The site on the small subunit of the probable glycerol dehydratase-reactivating factor from Citrobacter freundii poses a problem of mixed chemistry. Leucine, valine and proline side chains lie among positively charged residues and polar backbone groups, many of them in loops. A binder has to cover the nonpolar surface while leaving the polar groups either paired or open to water.

The target sequence is: MSLSSPGVHLFYHSRWQGTRVLDELCWGLEEQGVPCRAICCDDHDCALALGKLAAKSSTLRVGLGLNATGDIALTHAQLPEDRALVCGHTRAGTAQIRTLGANAGQLVKVLPFSEIK

The starting design, a minibinder of 81 residues, is: SNSYNFNREEDPEILLRQVKAEIRLLLRRGDTPDIRELLEASRRVARMWKNGKLTEETAPVYIDLLIIHYRALEAAVDAQQ

Here is the predicted structure of the unmutated complex.
């Protein structure tokens, strides 16, 4: 399957800029061979809203949102506006954050999700 | 005529069969590892649907991704004609 330039967009609250949390999420995608484009966006309080904006901005139509409180949402443009495929939180730890990023990559490769470790 | 239009409102099982058929036609035009891999992905999605691992809500997500990849590969084959 083609793995060329389009990637998953991650819309994140500015508090996470330069953090390990942001890195782990992007590293999960990169481990799957899927580019991550992280874009700072402070305009929404809801992780799902950030994820939907990210999905709509990407040709892959898959997006991640990370809000100020540490909520993470993986979603897709075809899902209803109030639905995420997977939800997470930064307090679950770096391994689970990495897996969530990997699941985003596996989704765009049309693969089943990995089990959370 | 060469650019099949998928009805995204169609029943997921029917739509998936249509997508799979179009991938097979594309493979005949330009047999590449990427197109073979996409065909396998479409079969995997069909198995996920049949095995109850997808829902009416999530199946369209996977099918949309198949279509996106199909369009990219179709464009690459068209550019080689």
């Amino acid at each position: 399957m083609s793995l060329s330039s389009p990637g998953v967009h991650l819309f994140y609250h500015s508090r996470w800029q330069g953090t390990r949390v942001l890195d782990e999420l992007c590293w999960g995608l990169e481990e799957q061979g899927v580019p991550c484009r992280a874009i700072c966006c402070d305009d929404h309080d809801c992780a799902l809203a950030l994820g939907k904006l990210a999905a709509k901005s990407s040709t892959l139509r898959v997006g991640l949102g990370l809000n100020a409180t540490g909520d993470i949402a993986l979603t897709h443009a075809q899902l209803p506006e109030d639905r995420a495929l997977v939800c997470g939180h930064t307090r679950a730890g770096t391994a689970q954050i990495r897996t969530l990023g990997a699941n985003a990559g596996q989704l765009v490769k049309v693969l089943p999700f990995s089990e959370i470790k | 005529s060469n650019s099949y239009n998928f009805n995204r409102e169609e029943d997921p099982e029917i739509l998936l069969r249509q997508v799979k058929a179009e991938i097979r036609l594309l493979l005949r035009r330009g047999d590449t590892p990427d197109i073979r891999e996409l065909l396998e992905a479409s079969r995997r999605v069909a198995r996920m649907w049949k095995n109850g691992k997808l829902t009416e809500e999530t199946a369209p997500v996977y099918i949309d991704l198949l279509i996106i990849h199909y369009r990219a590969l179709e464009a690459a084959v068209d550019a080689q004609q």

All structures and effects described here come from computation, and none from experiment.

At the start, helix 3 of the binder supplies most of the interface. Its Val61 rests against target His76 and Leu79, its Tyr62 and Leu65 meet target Leu107, and its His69 hydrogen-bonds to the backbone of target Val108. Helix 2 lies against target Met1 and Val110. Each mutant is made from the best design so far, the incumbent, and compared with it.

The first mutant combines E57D, in the loop before helix 3, with D64F, within that helix, and it ranks higher than the start. Binder Asp57 keeps the salt bridge to target Arg83 and the contact with Pro80 that glutamate makes. Binder Phe64 gives up the aspartate's salt bridge to target Arg61 and hydrogen bond to His76, but still lies against both and against Gln78. Elsewhere, binder Arg8 is no longer close to the like charge of target Arg61. A nonpolar residue at position 64 may be cheaper to bury, although this mutant cannot separate the two edits. Both are carried forward.

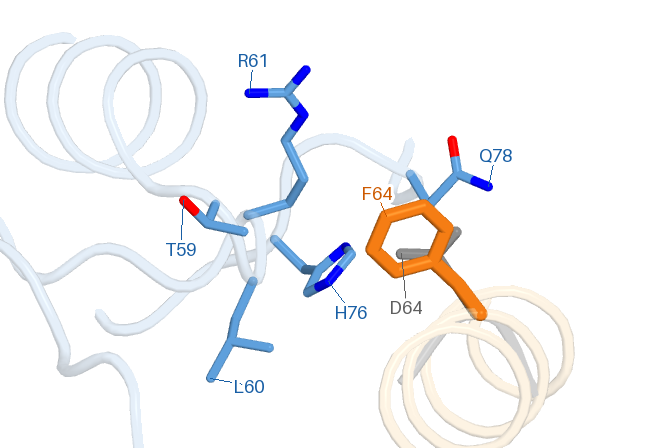
D64F is shown with target Arg61, His76 and Gln78, with the old side chain in gray, the new one in orange and target residues in blue. These views use one predicted model apiece and draw its polar contacts as dashes; the text counts only contacts that most of the models share.

With H69Y, in helix 3, computed binding goes down sharply. Binder His69 touches target Leu3 and hydrogen-bonds to the Val108 backbone. Tyrosine retains both interactions, adds a hydrogen bond to the target Ser4 backbone and reaches Pro6, Leu60 and Val110. However, binder Arg44 loses target Pro112 and binder Asp57 loses target Pro80, suggesting that the larger ring fits only by shifting the rest of the binder.

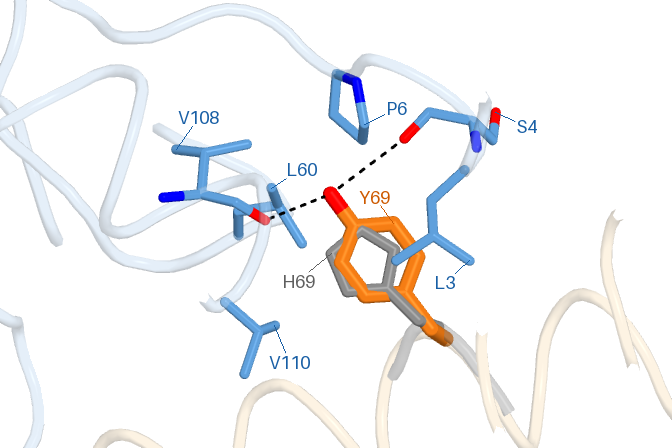
H69Y is shown among target Leu3, Ser4, Pro6, Leu60, Val108 and Val110.

I68F, also in helix 3, leaves the ranking about the same. Phenylalanine keeps the isoleucine's contact with target Leu60 and extends to Pro6. The added contact brings no clear predicted benefit, and the incumbent keeps Ile68.

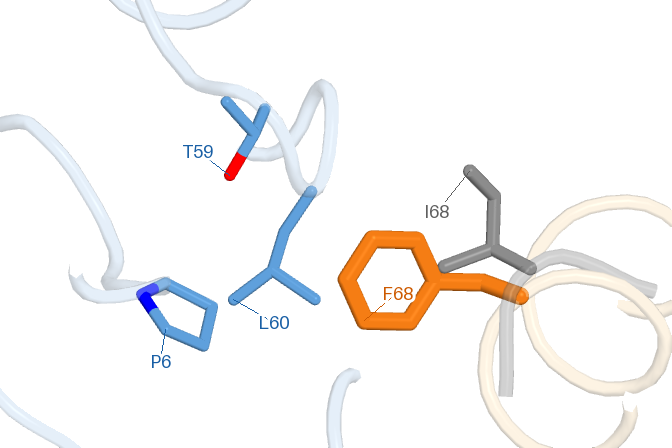
I68F appears beside target Pro6, Thr59 and Leu60.

Pairing K20R in helix 1 with H69Y is strongly disfavored by the calculation. Binder Lys20 has no persistent contact with the target, whereas His69 bonds to its backbone. The mutant cannot be placed reliably, so its contacts are unknown, but the earlier result for H69Y alone makes tyrosine the likelier cause.

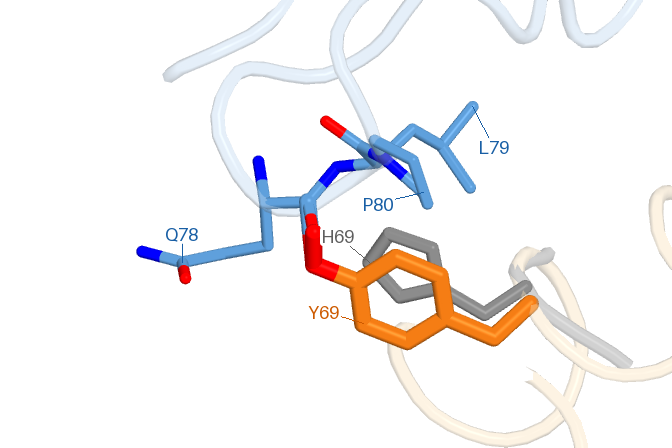
H69Y is shown with target Gln78, Leu79 and Pro80, with the old binder overlaid on the new pose.

The helix 3 mutant carrying T58M and Y62I ranks far lower. In the incumbent, Thr58 touches target Leu85 and Tyr62 lies against target Leu107. No dependable binding geometry emerges after the edits. Either the longer side chain at 58 or the missing ring at 62 could be responsible.

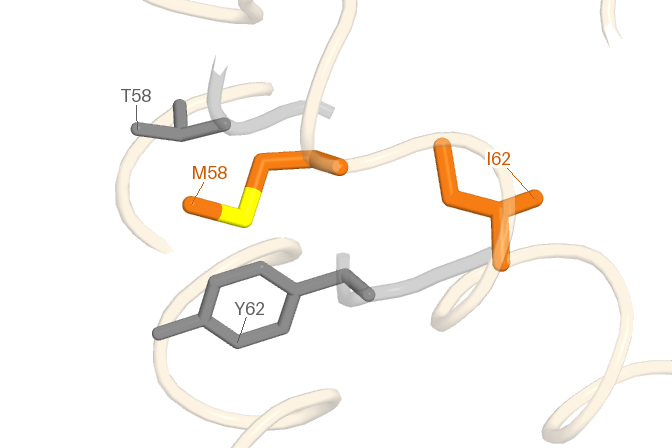
T58M and Y62I are shown with the old binder overlaid on the new pose and no target residue near enough to draw.

L65F, in the middle of helix 3, is expected to reduce affinity greatly. Leucine contacts target Leu60 and Leu107, and phenylalanine adds Val62 and Val108. At the same time, binder Ala41, Arg44 and Asp57 lose their packing against target Val110, Pro112 and Pro80, respectively. As with H69Y, extra bulk near the center may displace contacts on both flanks.

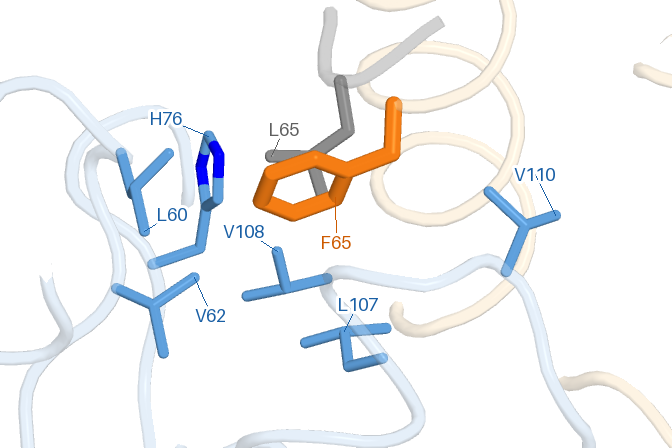
L65F is surrounded by target Leu60, Val62, His76, Leu107, Val108 and Val110.

Computed binding goes down when D34E in helix 2 is combined with the reversion F64D. Binder Asp34 only grazes target Ser2, and glutamate finds no lasting partner. Binder Asp64 recovers its salt bridge to target Arg61 and hydrogen bond to His76, while binder Arg8 again sits near the positive charge of Arg61. These polar bonds may not repay the cost of stripping water from a carboxylate, although D34E could also contribute.

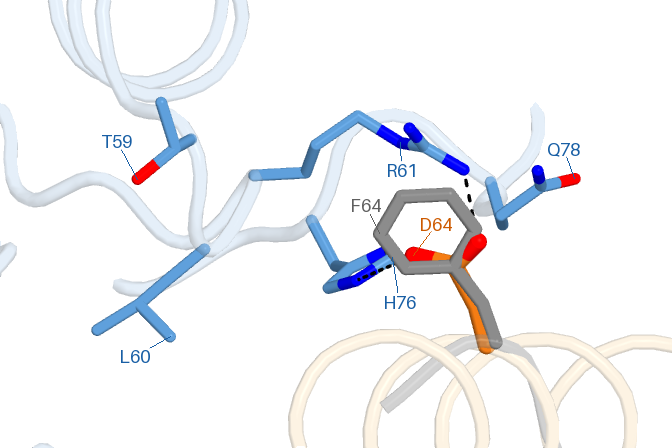
F64D is shown next to target Arg61, His76 and Gln78.

The calculation strongly disfavors R44L, in helix 2. Binder Arg44 hydrogen-bonds to the backbone of target Val110 and lies along Leu111 and Pro112. Leucine preserves the nonpolar contacts but no longer engages Val110, which may account for the drop.

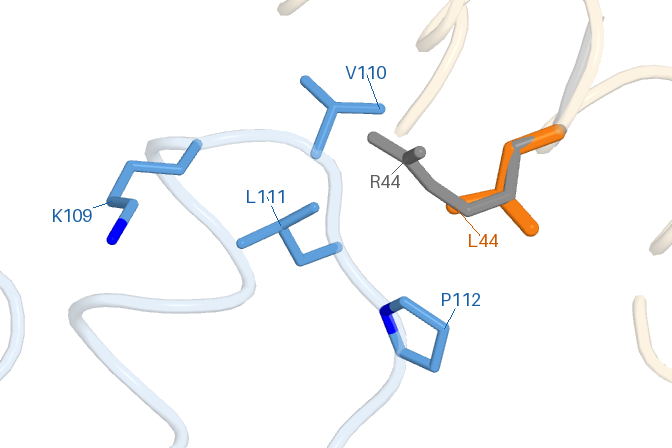
R44L faces target Lys109, Val110, Leu111 and Pro112.

T58F, at the start of helix 3, ranks far below the incumbent. Threonine sits against target Leu85, whereas the phenylalanine mutant has no trustworthy placement on the target. This isolated edit, consistent with the mutant containing T58M, suggests that the position needs a small or polar side chain.

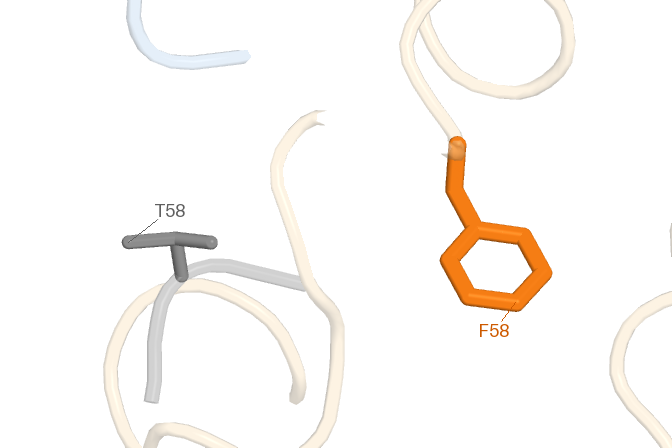
T58F is shown with the old binder superimposed on the new pose and no target residue within drawing range.

F64V has little effect on computed binding. Of the phenylalanine's target partners, Arg61, His76 and Gln78, valine keeps only Gln78, while binder Leu65 picks up His76 and helix 2 regains target Met1. Because valine matches phenylalanine and the aspartate designs rank lower, nonpolar character probably matters more here than an aromatic ring. Phe64 stays.

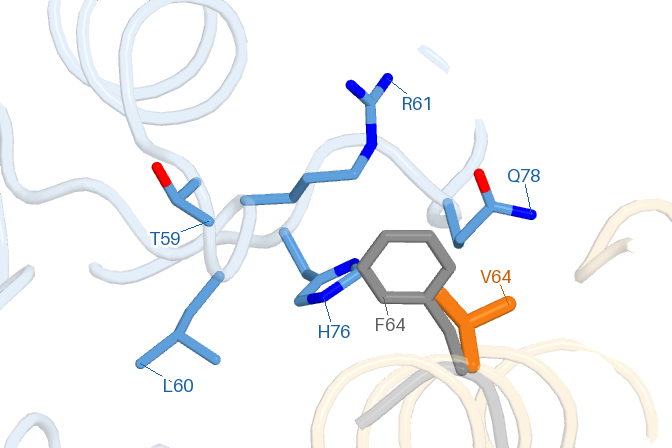
F64V appears with target Arg61, His76 and Gln78.

H69V is expected to cause a large reduction in affinity. Valine has no side-chain group to replace the histidine's hydrogen bond to target Val108, and the modelled complex is too uncertain to interpret. Tyrosine keeps that bond and still ranks far lower, so the position seems to require histidine's size and shape as well as its polarity.

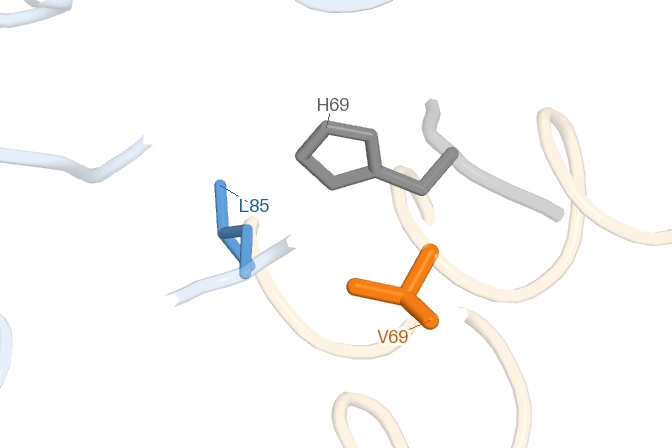
H69V is shown with target Leu85, with the old binder superimposed on the new pose.

Together, E22Q in helix 1 and D34E in helix 2 rank about level with the incumbent. Binder position 22 has no stable target contact before or after, and position 34 loses only its marginal touch on target Ser2. Neither edit is kept. The apparent neutrality of D34E points to F64D as the cause of the earlier decline.

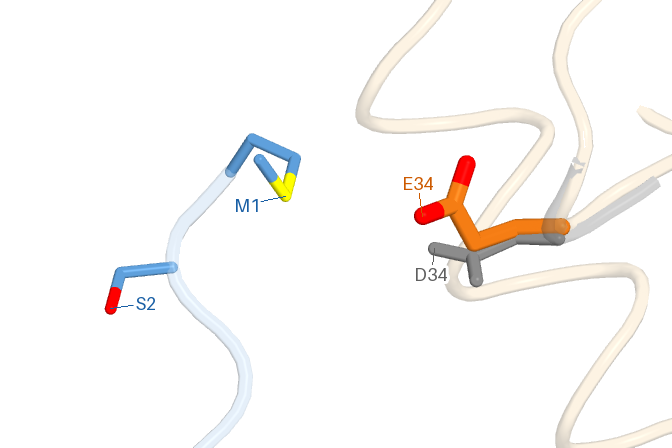
D34E is shown with target Met1 and Ser2.

The mutant with N7D, in the N-terminal loop, and A41K, in helix 2, ranks slightly higher. Neither residue at binder position 7 holds a target contact. At position 41, alanine's packing against target Val110 gives way to a hydrogen bond from lysine to the Lys109 backbone. That bond is a plausible source of the small gain, but A41K is not tested alone. Both edits enter the incumbent.

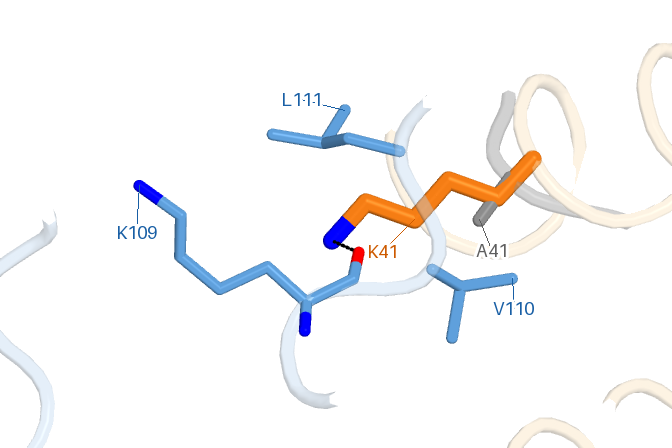
A41K lies beside target Lys109, Val110 and Leu111.

With T58I and V61Q, both in helix 3, computed binding falls steeply. In the incumbent, Thr58 only brushes target Leu79 and Leu85, while Val61 sits against His76 and Leu79. The mutant yields no reliable arrangement of the two chains. Burying a polar amide at 61 may be costly, and position 58 again receives a larger nonpolar residue, but the two effects cannot be separated.

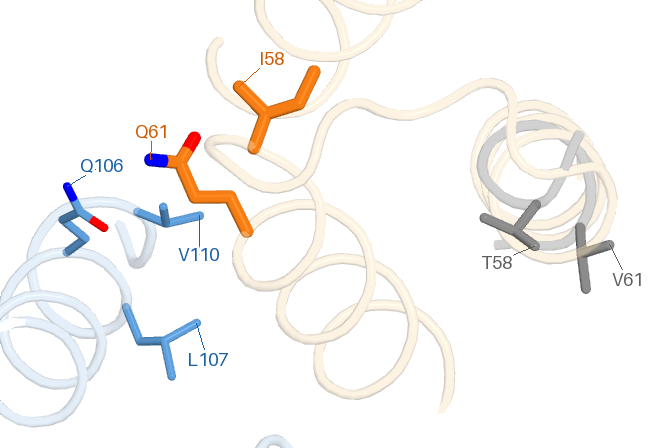
T58I and V61Q are shown with target Gln106, Leu107 and Val110, with the old binder overlaid on the new pose.

K41S in helix 2 with I68H in helix 3 is neither favored nor disfavored by the calculation. Serine exchanges the lysine's bond to the target Lys109 backbone for contact with Val110. Histidine rests against target Leu60, which isoleucine only skims in this incumbent. Both positions appear tolerant, unless the edits offset each other, and neither edit is adopted.

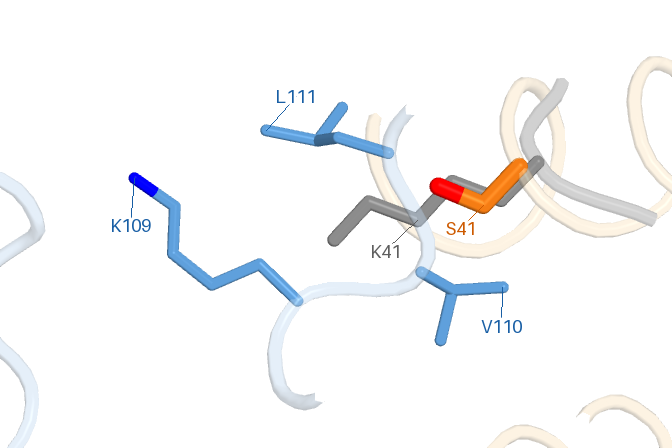
K41S is drawn with target Lys109, Val110 and Leu111.

A far lower rank follows from K41W in helix 2 together with L65P in helix 3. The edits remove side chains that contact target Lys109 and Leu107, respectively, and no credible new contacts can be assigned. Proline lacks the backbone amide hydrogen that a helix relies on and probably distorts helix 3, though the bulky tryptophan may share the blame.

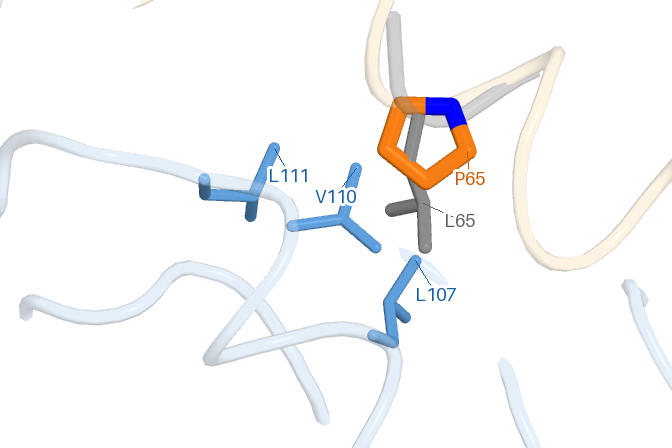
L65P is shown with target Leu107, Val110 and Leu111, with the old binder superimposed on the new pose.

R44W, in helix 2, is expected to enhance affinity. In the incumbent, Arg44 hydrogen-bonds to the target Val110 backbone and touches Pro112. Tryptophan forgoes that bond and spreads across Val110, Leu111 and Pro112. Leucine also loses the bond but does not reach Val110, so the inference is that a broad ring can replace the polar link where a smaller aliphatic group cannot. Trp44 is carried forward.

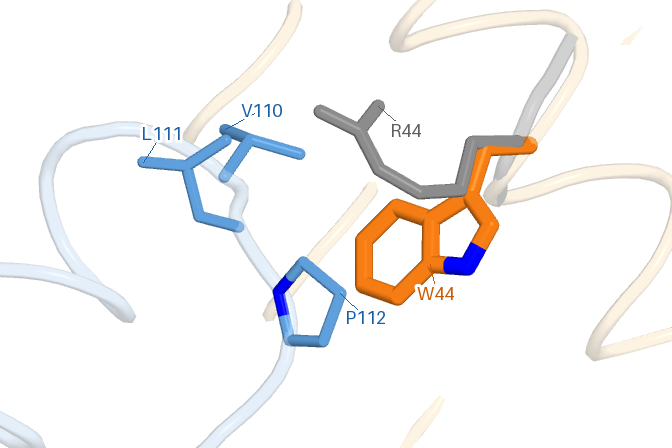
R44W is shown against target Val110, Leu111 and Pro112.

R8Y, in the N-terminal loop, leaves computed binding essentially unchanged. Binder Arg8 by now hydrogen-bonds to the backbone of target Gln78, a residue that tyrosine scarcely reaches. This peripheral bond seems to contribute little, and the incumbent is retained.

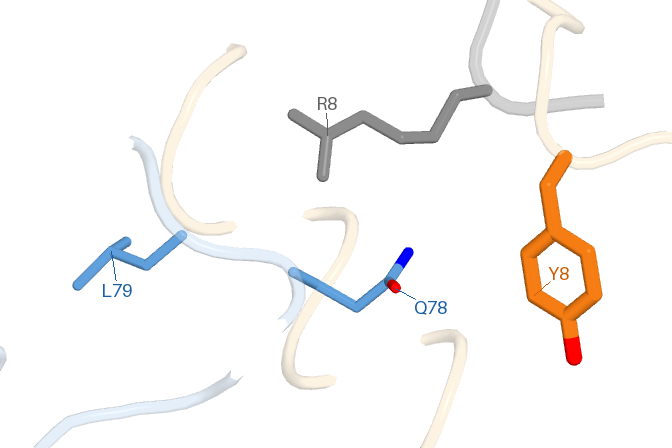
R8Y appears near target Gln78 and Leu79.

The best design overall carries N7D, A41K, R44W, E57D and D64F. It ranks far higher than the start, and its interface is predicted with confidence.

Its sequence is: SNSYNFDREEDPEILLRQVKAEIRLLLRRGDTPDIRELLEKSRWVARMWKNGKLTEDTAPVYIFLLIIHYRALEAAVDAQQ

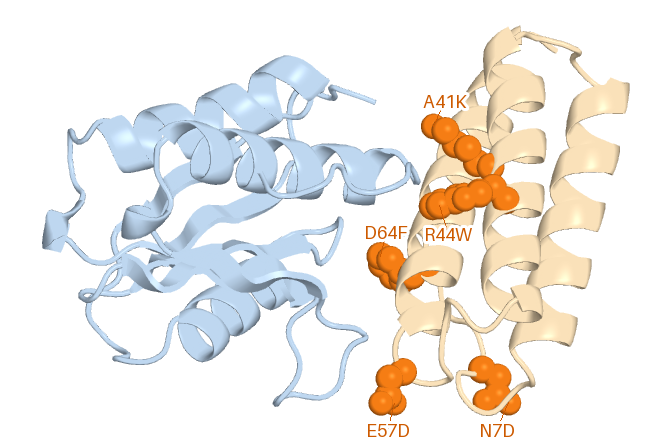
The whole final complex is shown with the target in pale blue, the binder in pale orange and the side chains that differ from the start as orange spheres.

For this target, the predictions favor a closely fitted helix 3 supported from the side by helix 2. On helix 3, nonpolar Val61 covers target His76 and Leu79, Tyr62 and Leu65 cover Leu107, and Leu66 meets Val110, while His69 bonds to the Val108 backbone. The evidence for keeping binder Thr58, Leu65 and His69 comes from single edits, whereas Val61 and Tyr62 are changed only in pairs and Leu66 is untested. Binder position 64 is best given a nonpolar residue, phenylalanine or valine, despite the nearby target Arg61.

On the flanks, the calculation prefers a side chain at binder position 44 that spans target Val110 to Pro112, with tryptophan ahead of arginine. An acidic residue at binder position 57 maintains the salt bridge to target Arg83, lysine at 41 may help slightly, and positions 8, 34 and 68 tolerate the replacements tried. The predictions argue against aspartate at 64, leucine at 44, larger nonpolar residues at 58, phenylalanine or proline at 65, and tyrosine or valine at 69, even where such edits add contacts of their own.